Side-chain swaps in a minibinder against a MarR family regulator

The target is a DNA-binding MarR family transcriptional regulator from Actinomycetes.

Target sequence: MAPREVSSIEVGQTYLELHHQLHRHVDQVMSAAGLSLARAKVLMRLSEGGPMNQAKLAGILGFAPRSVTDTVDALERDGLVTRTEDERDRRARIVSVTPAGSDALEAALLVRSKVMDEIFGSLPAADRAVLVDLLRTVKTNFPSGENSCAQ

Starting binder sequence: SSNDAKLEILVLVAKAIKAGMSYLQAYNALKDLAKELGVSKDELIELLDGVYAGDIDPEDRREVVQ

In silico complex, binder last:
């Protein structure tokens, strides 16, 4: 029996709907716990790259400078980061993750993993492997980016 | 502040997950501390509902919301 025909448009629309649902669900859960996805991304970059000034952080994240300032202000109010003056440039502020910020990030990543396990765990393991392989194949179709390099 | 309390609950929920606790086990482990920290029962349930999603026994949820 022939499988149902599915257009590339239907695949793309289904993926976008899933992406938006998943992003909204995870952000809603994280925000209810006091650490939105935007704030968690800031903590993650600081944890990976170490202390850095806000302009550099904005560049890495692709955020508008005011959005980074607002996010860092909120994180500092919650004790998750600190800001100190750069001794070479007193106008630059260096943002660092505190121990509480590291704990919050670790907890956020565990919660996110739990949510992903609940959403995708309903698929048999073989189907998850097929799904991830198909998504990776589609990612190679973009005309620019890291995948066009042999690195 | 109330965000400080929510962040503390986040860390504890993560510990419950790491310990392999079910939805009901996590609720029972956290309910008294959440109350002490000023996190309402409804707020704790909303968080756990989102975190545990499809891994919630309906009987356990009925017990929690009662």

All structures and binding outcomes described here are computed predictions, not measurements.

The first variant carries Val51Met, in helix 3 of the binder, where valine rests against the target's Lys114. Predicted affinity falls. The variant cannot be placed reliably on the target, so the cause is uncertain, though a longer side chain may fit poorly here.

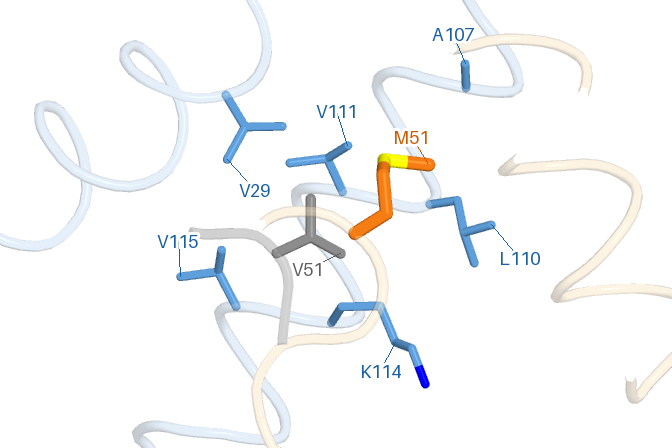
Val51Met near target Val29, Val111 and Lys114, with the old side chain in gray, the new one in orange and target residues in blue. In every panel, a dashed line is a polar contact in that particular model; only those that persist from model to model count as bonds in the text.

In binder helix 1, Lys6Arg replaces a lysine that lies against target Ala33. The swap is predicted to be deleterious. No dependable model of the complex results, but since the charge is conserved, the broader tip of arginine is a possible cause.

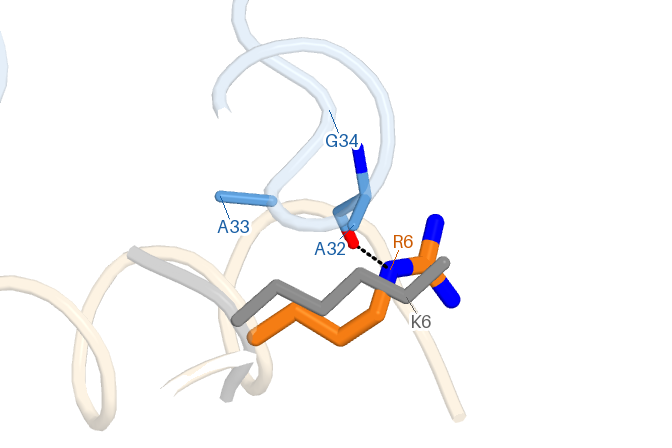
Lys6Arg beside target Ala32, Ala33 and Gly34.

Leu10Arg changes a helix 1 leucine that sits among target Ala33, Leu35 and Ala107. Predicted affinity falls steeply, and the binding arrangement becomes uncertain. These nonpolar neighbors probably cannot compensate a charged group for the water it must shed.

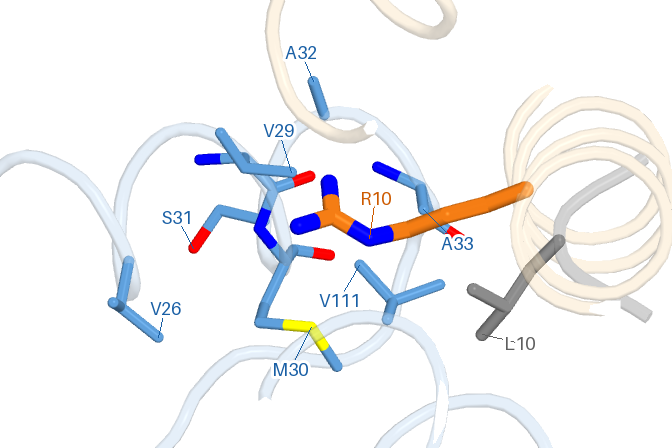
Leu10Arg, overlaid on the starting design's pose, near target Val29, Met30, Ala33 and Val111.

The next variant pairs Lys6Ile with Ala53Lys. The original lysine touches target Ala33, while the alanine, in a binder loop, touches target Glu118. Together the swaps are predicted to be strongly deleterious. A lysine near glutamate might seem attractive, but there is no trustworthy structure to show such a pairing, and the loss cannot be assigned to either swap alone.

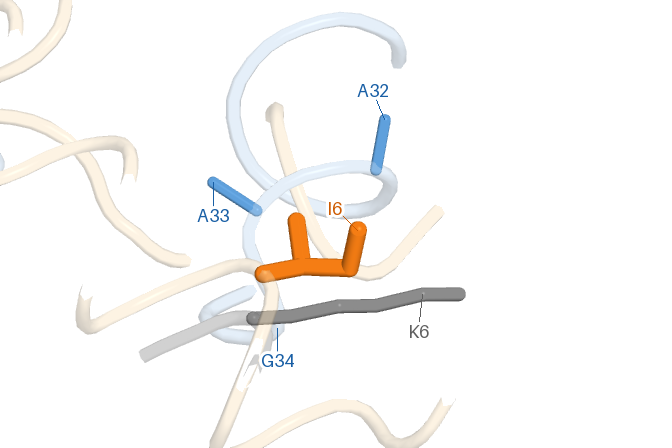
Lys6Ile, overlaid on the starting design's pose, beside target Ala32, Ala33 and Gly34.

Val51Arg returns to the valine that contacts target Lys114. Here predicted affinity drops sharply. The new contacts cannot be established, but arginine may combine the excess length suspected for methionine with repulsion from the lysine.

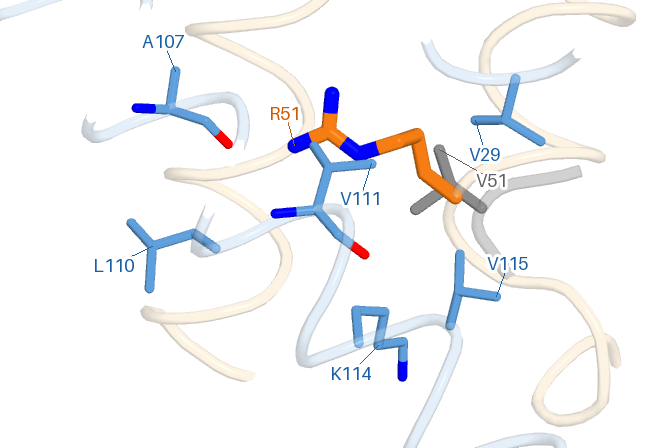
Val51Arg, overlaid on the starting design's pose, near target Leu110, Val111 and Lys114.

Still on the starting design, Leu10Phe puts an aromatic ring in place of the leucine touching target Ala33, Leu35 and Ala107. Predicted affinity rises, and this variant becomes the current lead. The ring keeps both alanines and trades Leu35 for target Ala108 and Val111. Elsewhere, binder Val11 gains contact with target Asp103, while binder Leu7, Ile17 and Val51 lose target Gly34, Val111 and Lys114, respectively. A larger hydrophobic group likely fills the space around the small alanines more fully.

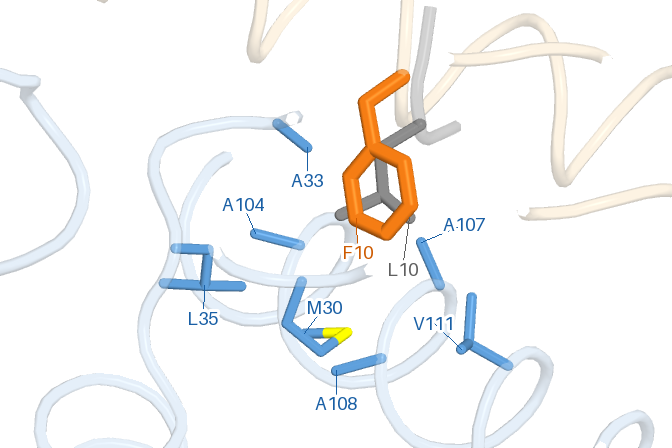
Leu10Phe among target Ala33, Leu35, Ala107, Ala108 and Val111.

With Phe10 retained, Val11Thr alters the neighboring valine, which meets target Asp103 and Ala104. The result is a large fall in predicted affinity, with no well-defined complex. Threonine has nearly the shape of valine but bears a hydroxyl in place of a methyl, which suggests that nonpolar character matters here.

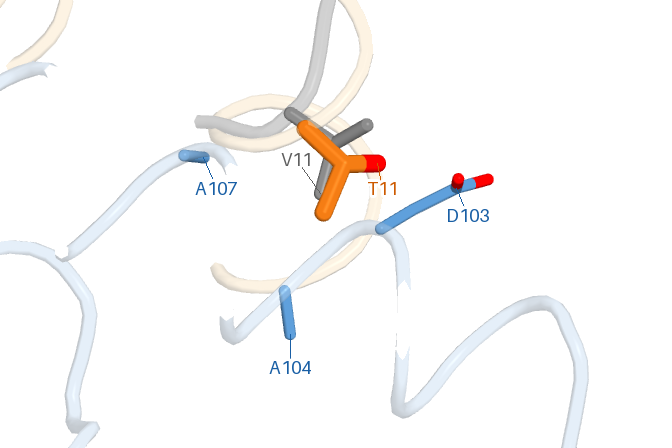
Val11Thr beside target Asp103, Ala104 and Ala107.

Gly50Glu adds a side chain in helix 3, where glycine only grazes target Val29. It is predicted to be deleterious. The glutamate does settle against Val29, and binder Lys15 reaches target Asp103, but binder Ile17 loses target Lys114. The cost of holding a charge against a nonpolar surface may outweigh the added packing.

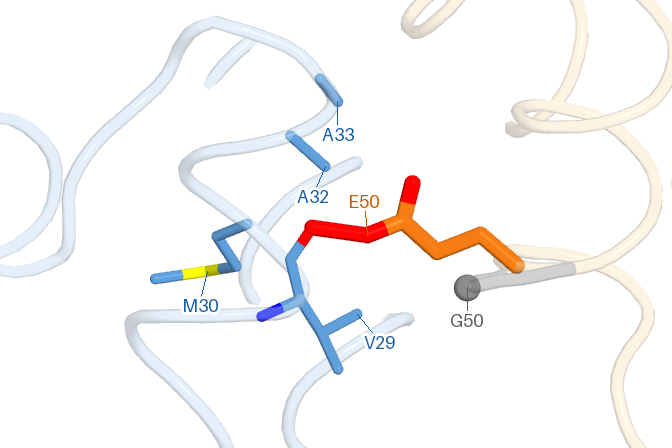
Gly50Glu near target Val29, Met30, Ala32 and Ala33.

One helical turn earlier, Glu46Ile replaces a glutamate lying against target Ala32. This swap is predicted to be beneficial and joins Phe10 in the current lead. The contacts do not explain the gain, since isoleucine hardly reaches Ala32 and binder Ile17 parts from target Lys114. Removing a charge from the edge of a nonpolar patch is one possible reason.

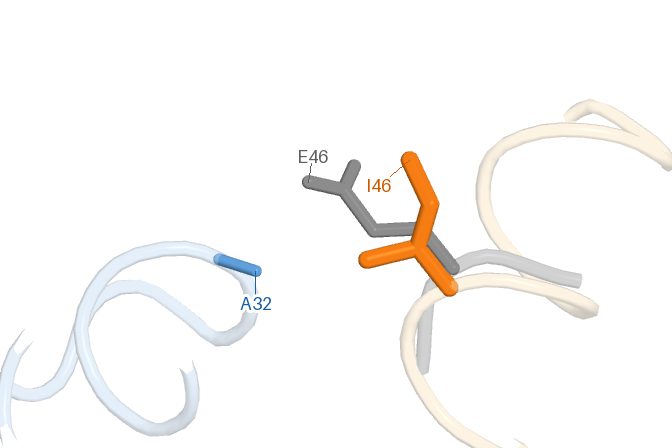
Glu46Ile next to target Ala32.

Leu7Lys changes a helix 1 leucine in contact with target Ala33, Leu35 and Asp78. Predicted affinity falls markedly, and the model gives no reliable placement. Although lysine could in principle pair with the aspartate, leucine's hydrophobic packing appears to be worth more.

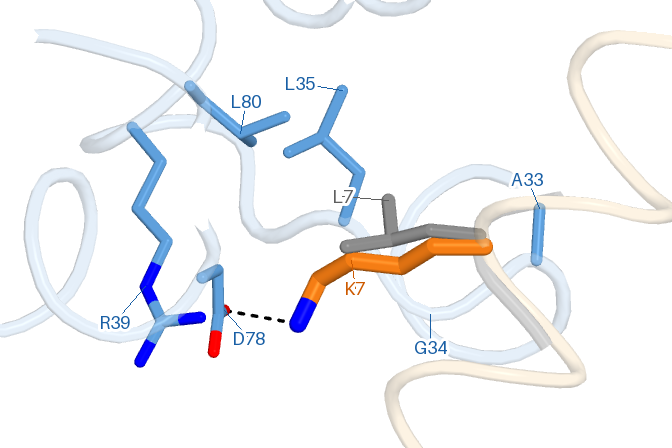
Leu7Lys among target Ala33, Leu35, Arg39, Asp78 and Leu80.

Lys6Phe replaces a lysine that, in the current lead, just brushes target Ala32 and Ala33. The swap is predicted to be highly deleterious. The ring makes closer contact with Ala33, so packing does not account for the loss. This position may be partly exposed to water and better suited to a flexible, charged residue.

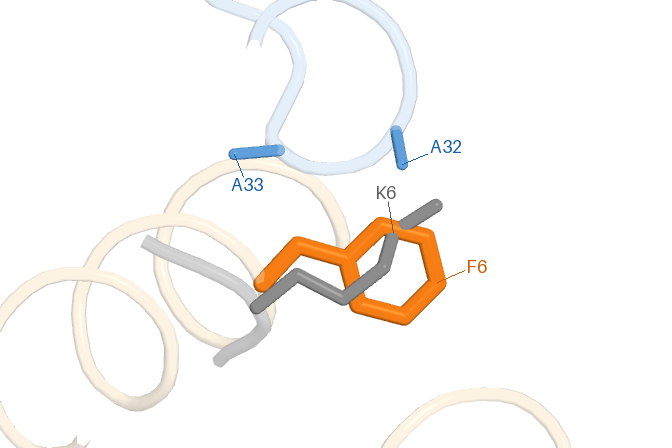
Lys6Phe beside target Ala32 and Ala33.

Asp55Glu lengthens a binder loop residue that forms a salt bridge with target Lys114. Predicted affinity declines. Glutamate makes the same bridge, leaving no evident explanation in the contacts, though the shorter aspartate may give up less freedom of motion to form it.

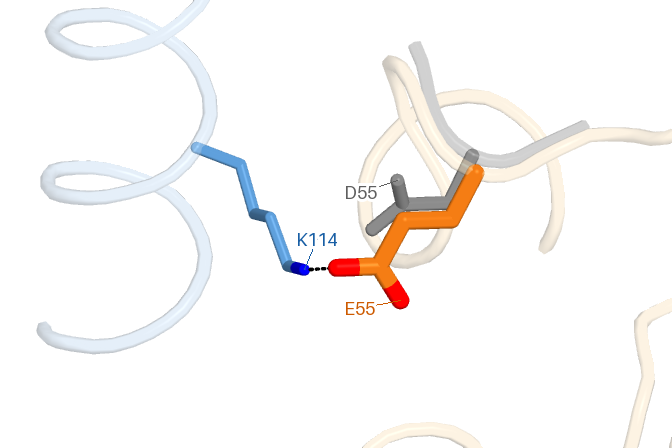
Asp55Glu with target Lys114.

Near the start of helix 1, Asp4Arg reverses the charge of an aspartate that sits close to the target's similarly negative Asp78. Predicted affinity rises substantially, and Arg4 is carried forward with Phe10 and Ile46. The arginine lies against Asp78, binder Asn3 gains packing against that same residue, and binder Leu7 reaches target Leu80. No salt bridge is modelled for Arg4, so relief of repulsion and closer seating of the helix are the likely causes.

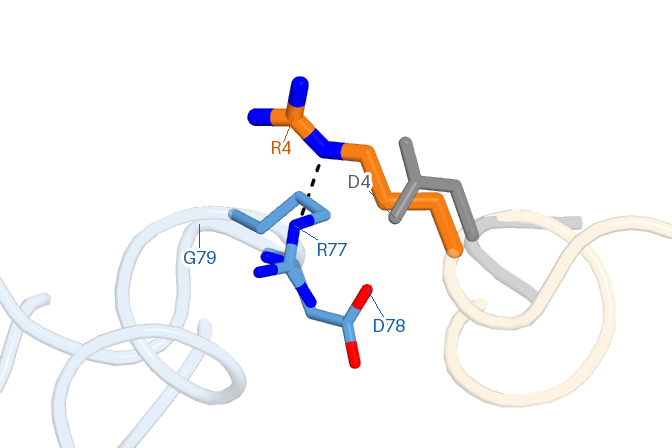
Asp4Arg near target Arg77, Asp78 and Gly79.

Another variant combines Lys6Tyr and Leu7Phe. Beforehand, the lysine skims target Ala32 and Ala33, and the leucine nestles against target Leu35, Asp78 and Leu80. The pair is predicted to be severely deleterious, and its position on the target is unresolved. The effects cannot be separated, although the result agrees with the earlier predicted cost of a ring at binder position 6.

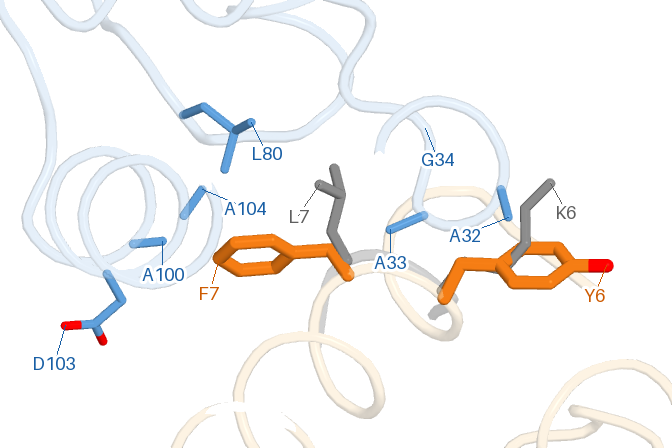
Leu7Phe and Lys6Tyr near target Ala32, Ala33, Gly34, Leu80 and Ala104.

Phe10His exchanges one ring for another where phenylalanine now touches target Met30, Ala33, Ala107, Ala108 and Val111. A steep fall in predicted affinity follows. Histidine keeps Met30, Ala33 and Ala107 but loses Ala108 and Val111. Binder Val11 also loses target Ala104, and the salt bridge from binder Lys15 to target Asp103 breaks, although binder Leu7 and Lys18 gain target Gly34 and Glu106, respectively. The smaller, more polar ring probably matches this hydrophobic site poorly.

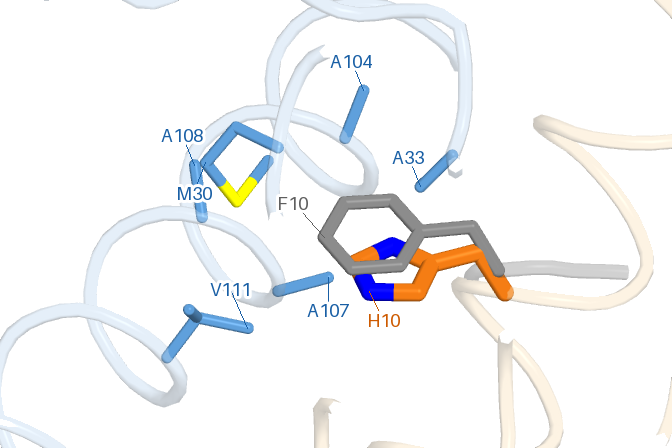
Phe10His among target Met30, Ala33, Ala107, Ala108 and Val111.

Ile17Tyr and Gly50Ile are made together. In the current lead, Ile17 again contacts target Lys114, and Gly50 scarcely meets target Val29. The combination is predicted to be beneficial, and both swaps are kept. Tyr17 leans on target Leu110 and hydrogen-bonds to Lys114, while Ile50 covers target Val29, Ala32 and Val111. Binder Leu7 also gains target Gly34, and the backbone of binder Ala53 forms a hydrogen bond to Lys114. Isoleucine plausibly suits this nonpolar patch better than glutamate does, but either swap, or both, could supply the gain.

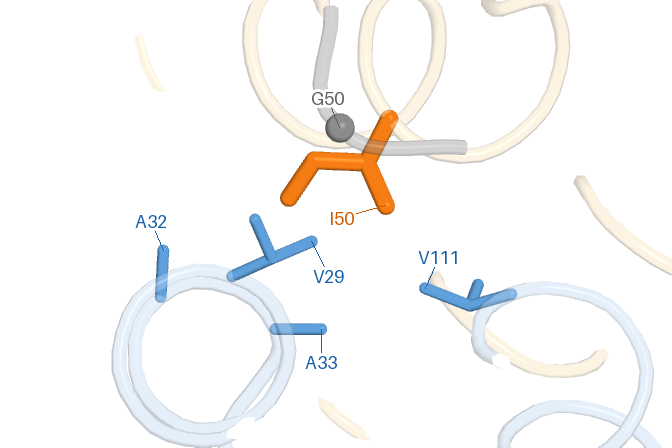
Gly50Ile near target Val29, Ala32, Ala33 and Val111.

Phe10Gly removes the side chain that lies against target Ala33, Ala107, Ala108 and Val111. Predicted affinity falls by a wide margin. Glycine retains only a glancing contact with Ala107. Binder Leu7 picks up target Ala104, but binder Asn3 loses its hydrogen bonds to target Gly34 and Asp78, along with its packing against the latter. The swap likely leaves a cavity and may also loosen the helix.

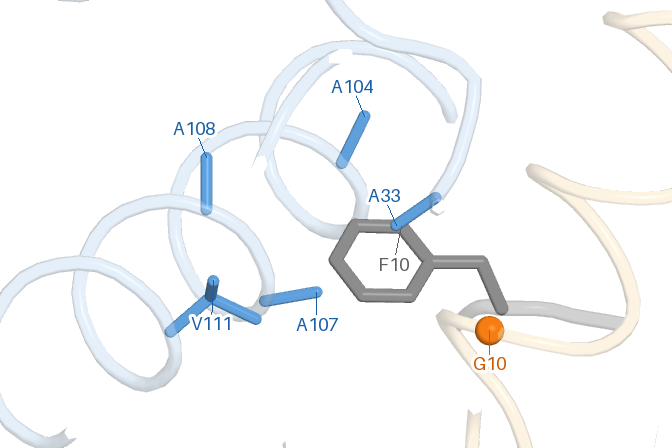
Phe10Gly among target Ala33, Ala107, Ala108 and Val111.

The best design overall carries Asp4Arg, Leu10Phe, Ile17Tyr, Glu46Ile and Gly50Ile. Its predicted binding is far better than that of the starting design, and its interface is modelled with confidence.

Final binder sequence: SSNRAKLEIFVLVAKAYKAGMSYLQAYNALKDLAKELGVSKDELIILLDIVYAGDIDPEDRREVVQ

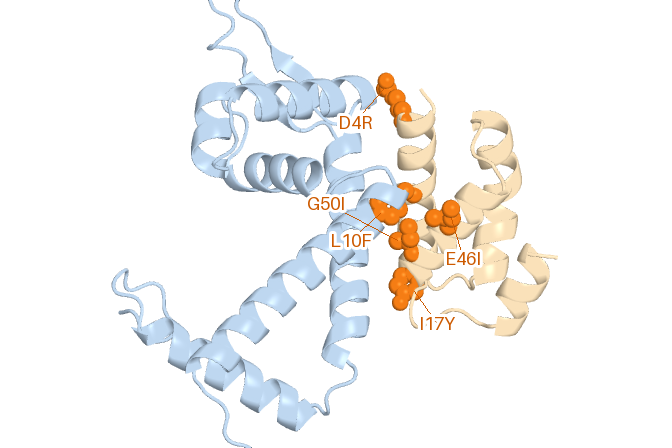
The whole final complex, with the target in pale blue, the binder in pale orange and the side chains that differ from the start as orange spheres.

Against this target, the predictions favor a hydrophobic face on binder helix 1, centered on a large nonpolar ring at position 10 among target Ala33, Ala107, Ala108 and Val111. Binder Leu7, Val11 and Ala14 complete that face, and Leu47 and Ile50 extend it from helix 3. Isoleucine is preferred to glutamate at position 46, while the support for Ile50 and Tyr17 applies to them only as a pair.

Around this center, the favored design complements the target's polar groups. Binder Asn3 and Arg4 meet target Asp78, binder Lys15 and Lys18 pair with target Asp103 and Glu106, and binder Tyr17, Asp55 and the Ala53 backbone engage target Lys114. The predictions argue against polar or charged replacements at binder positions 7, 10 and 11, glycine at 10, and acidic residues at 4 or 50. They also favor keeping lysine at 6 over arginine or phenylalanine, and keeping the short Val51 and Asp55 over the longer side chains tried.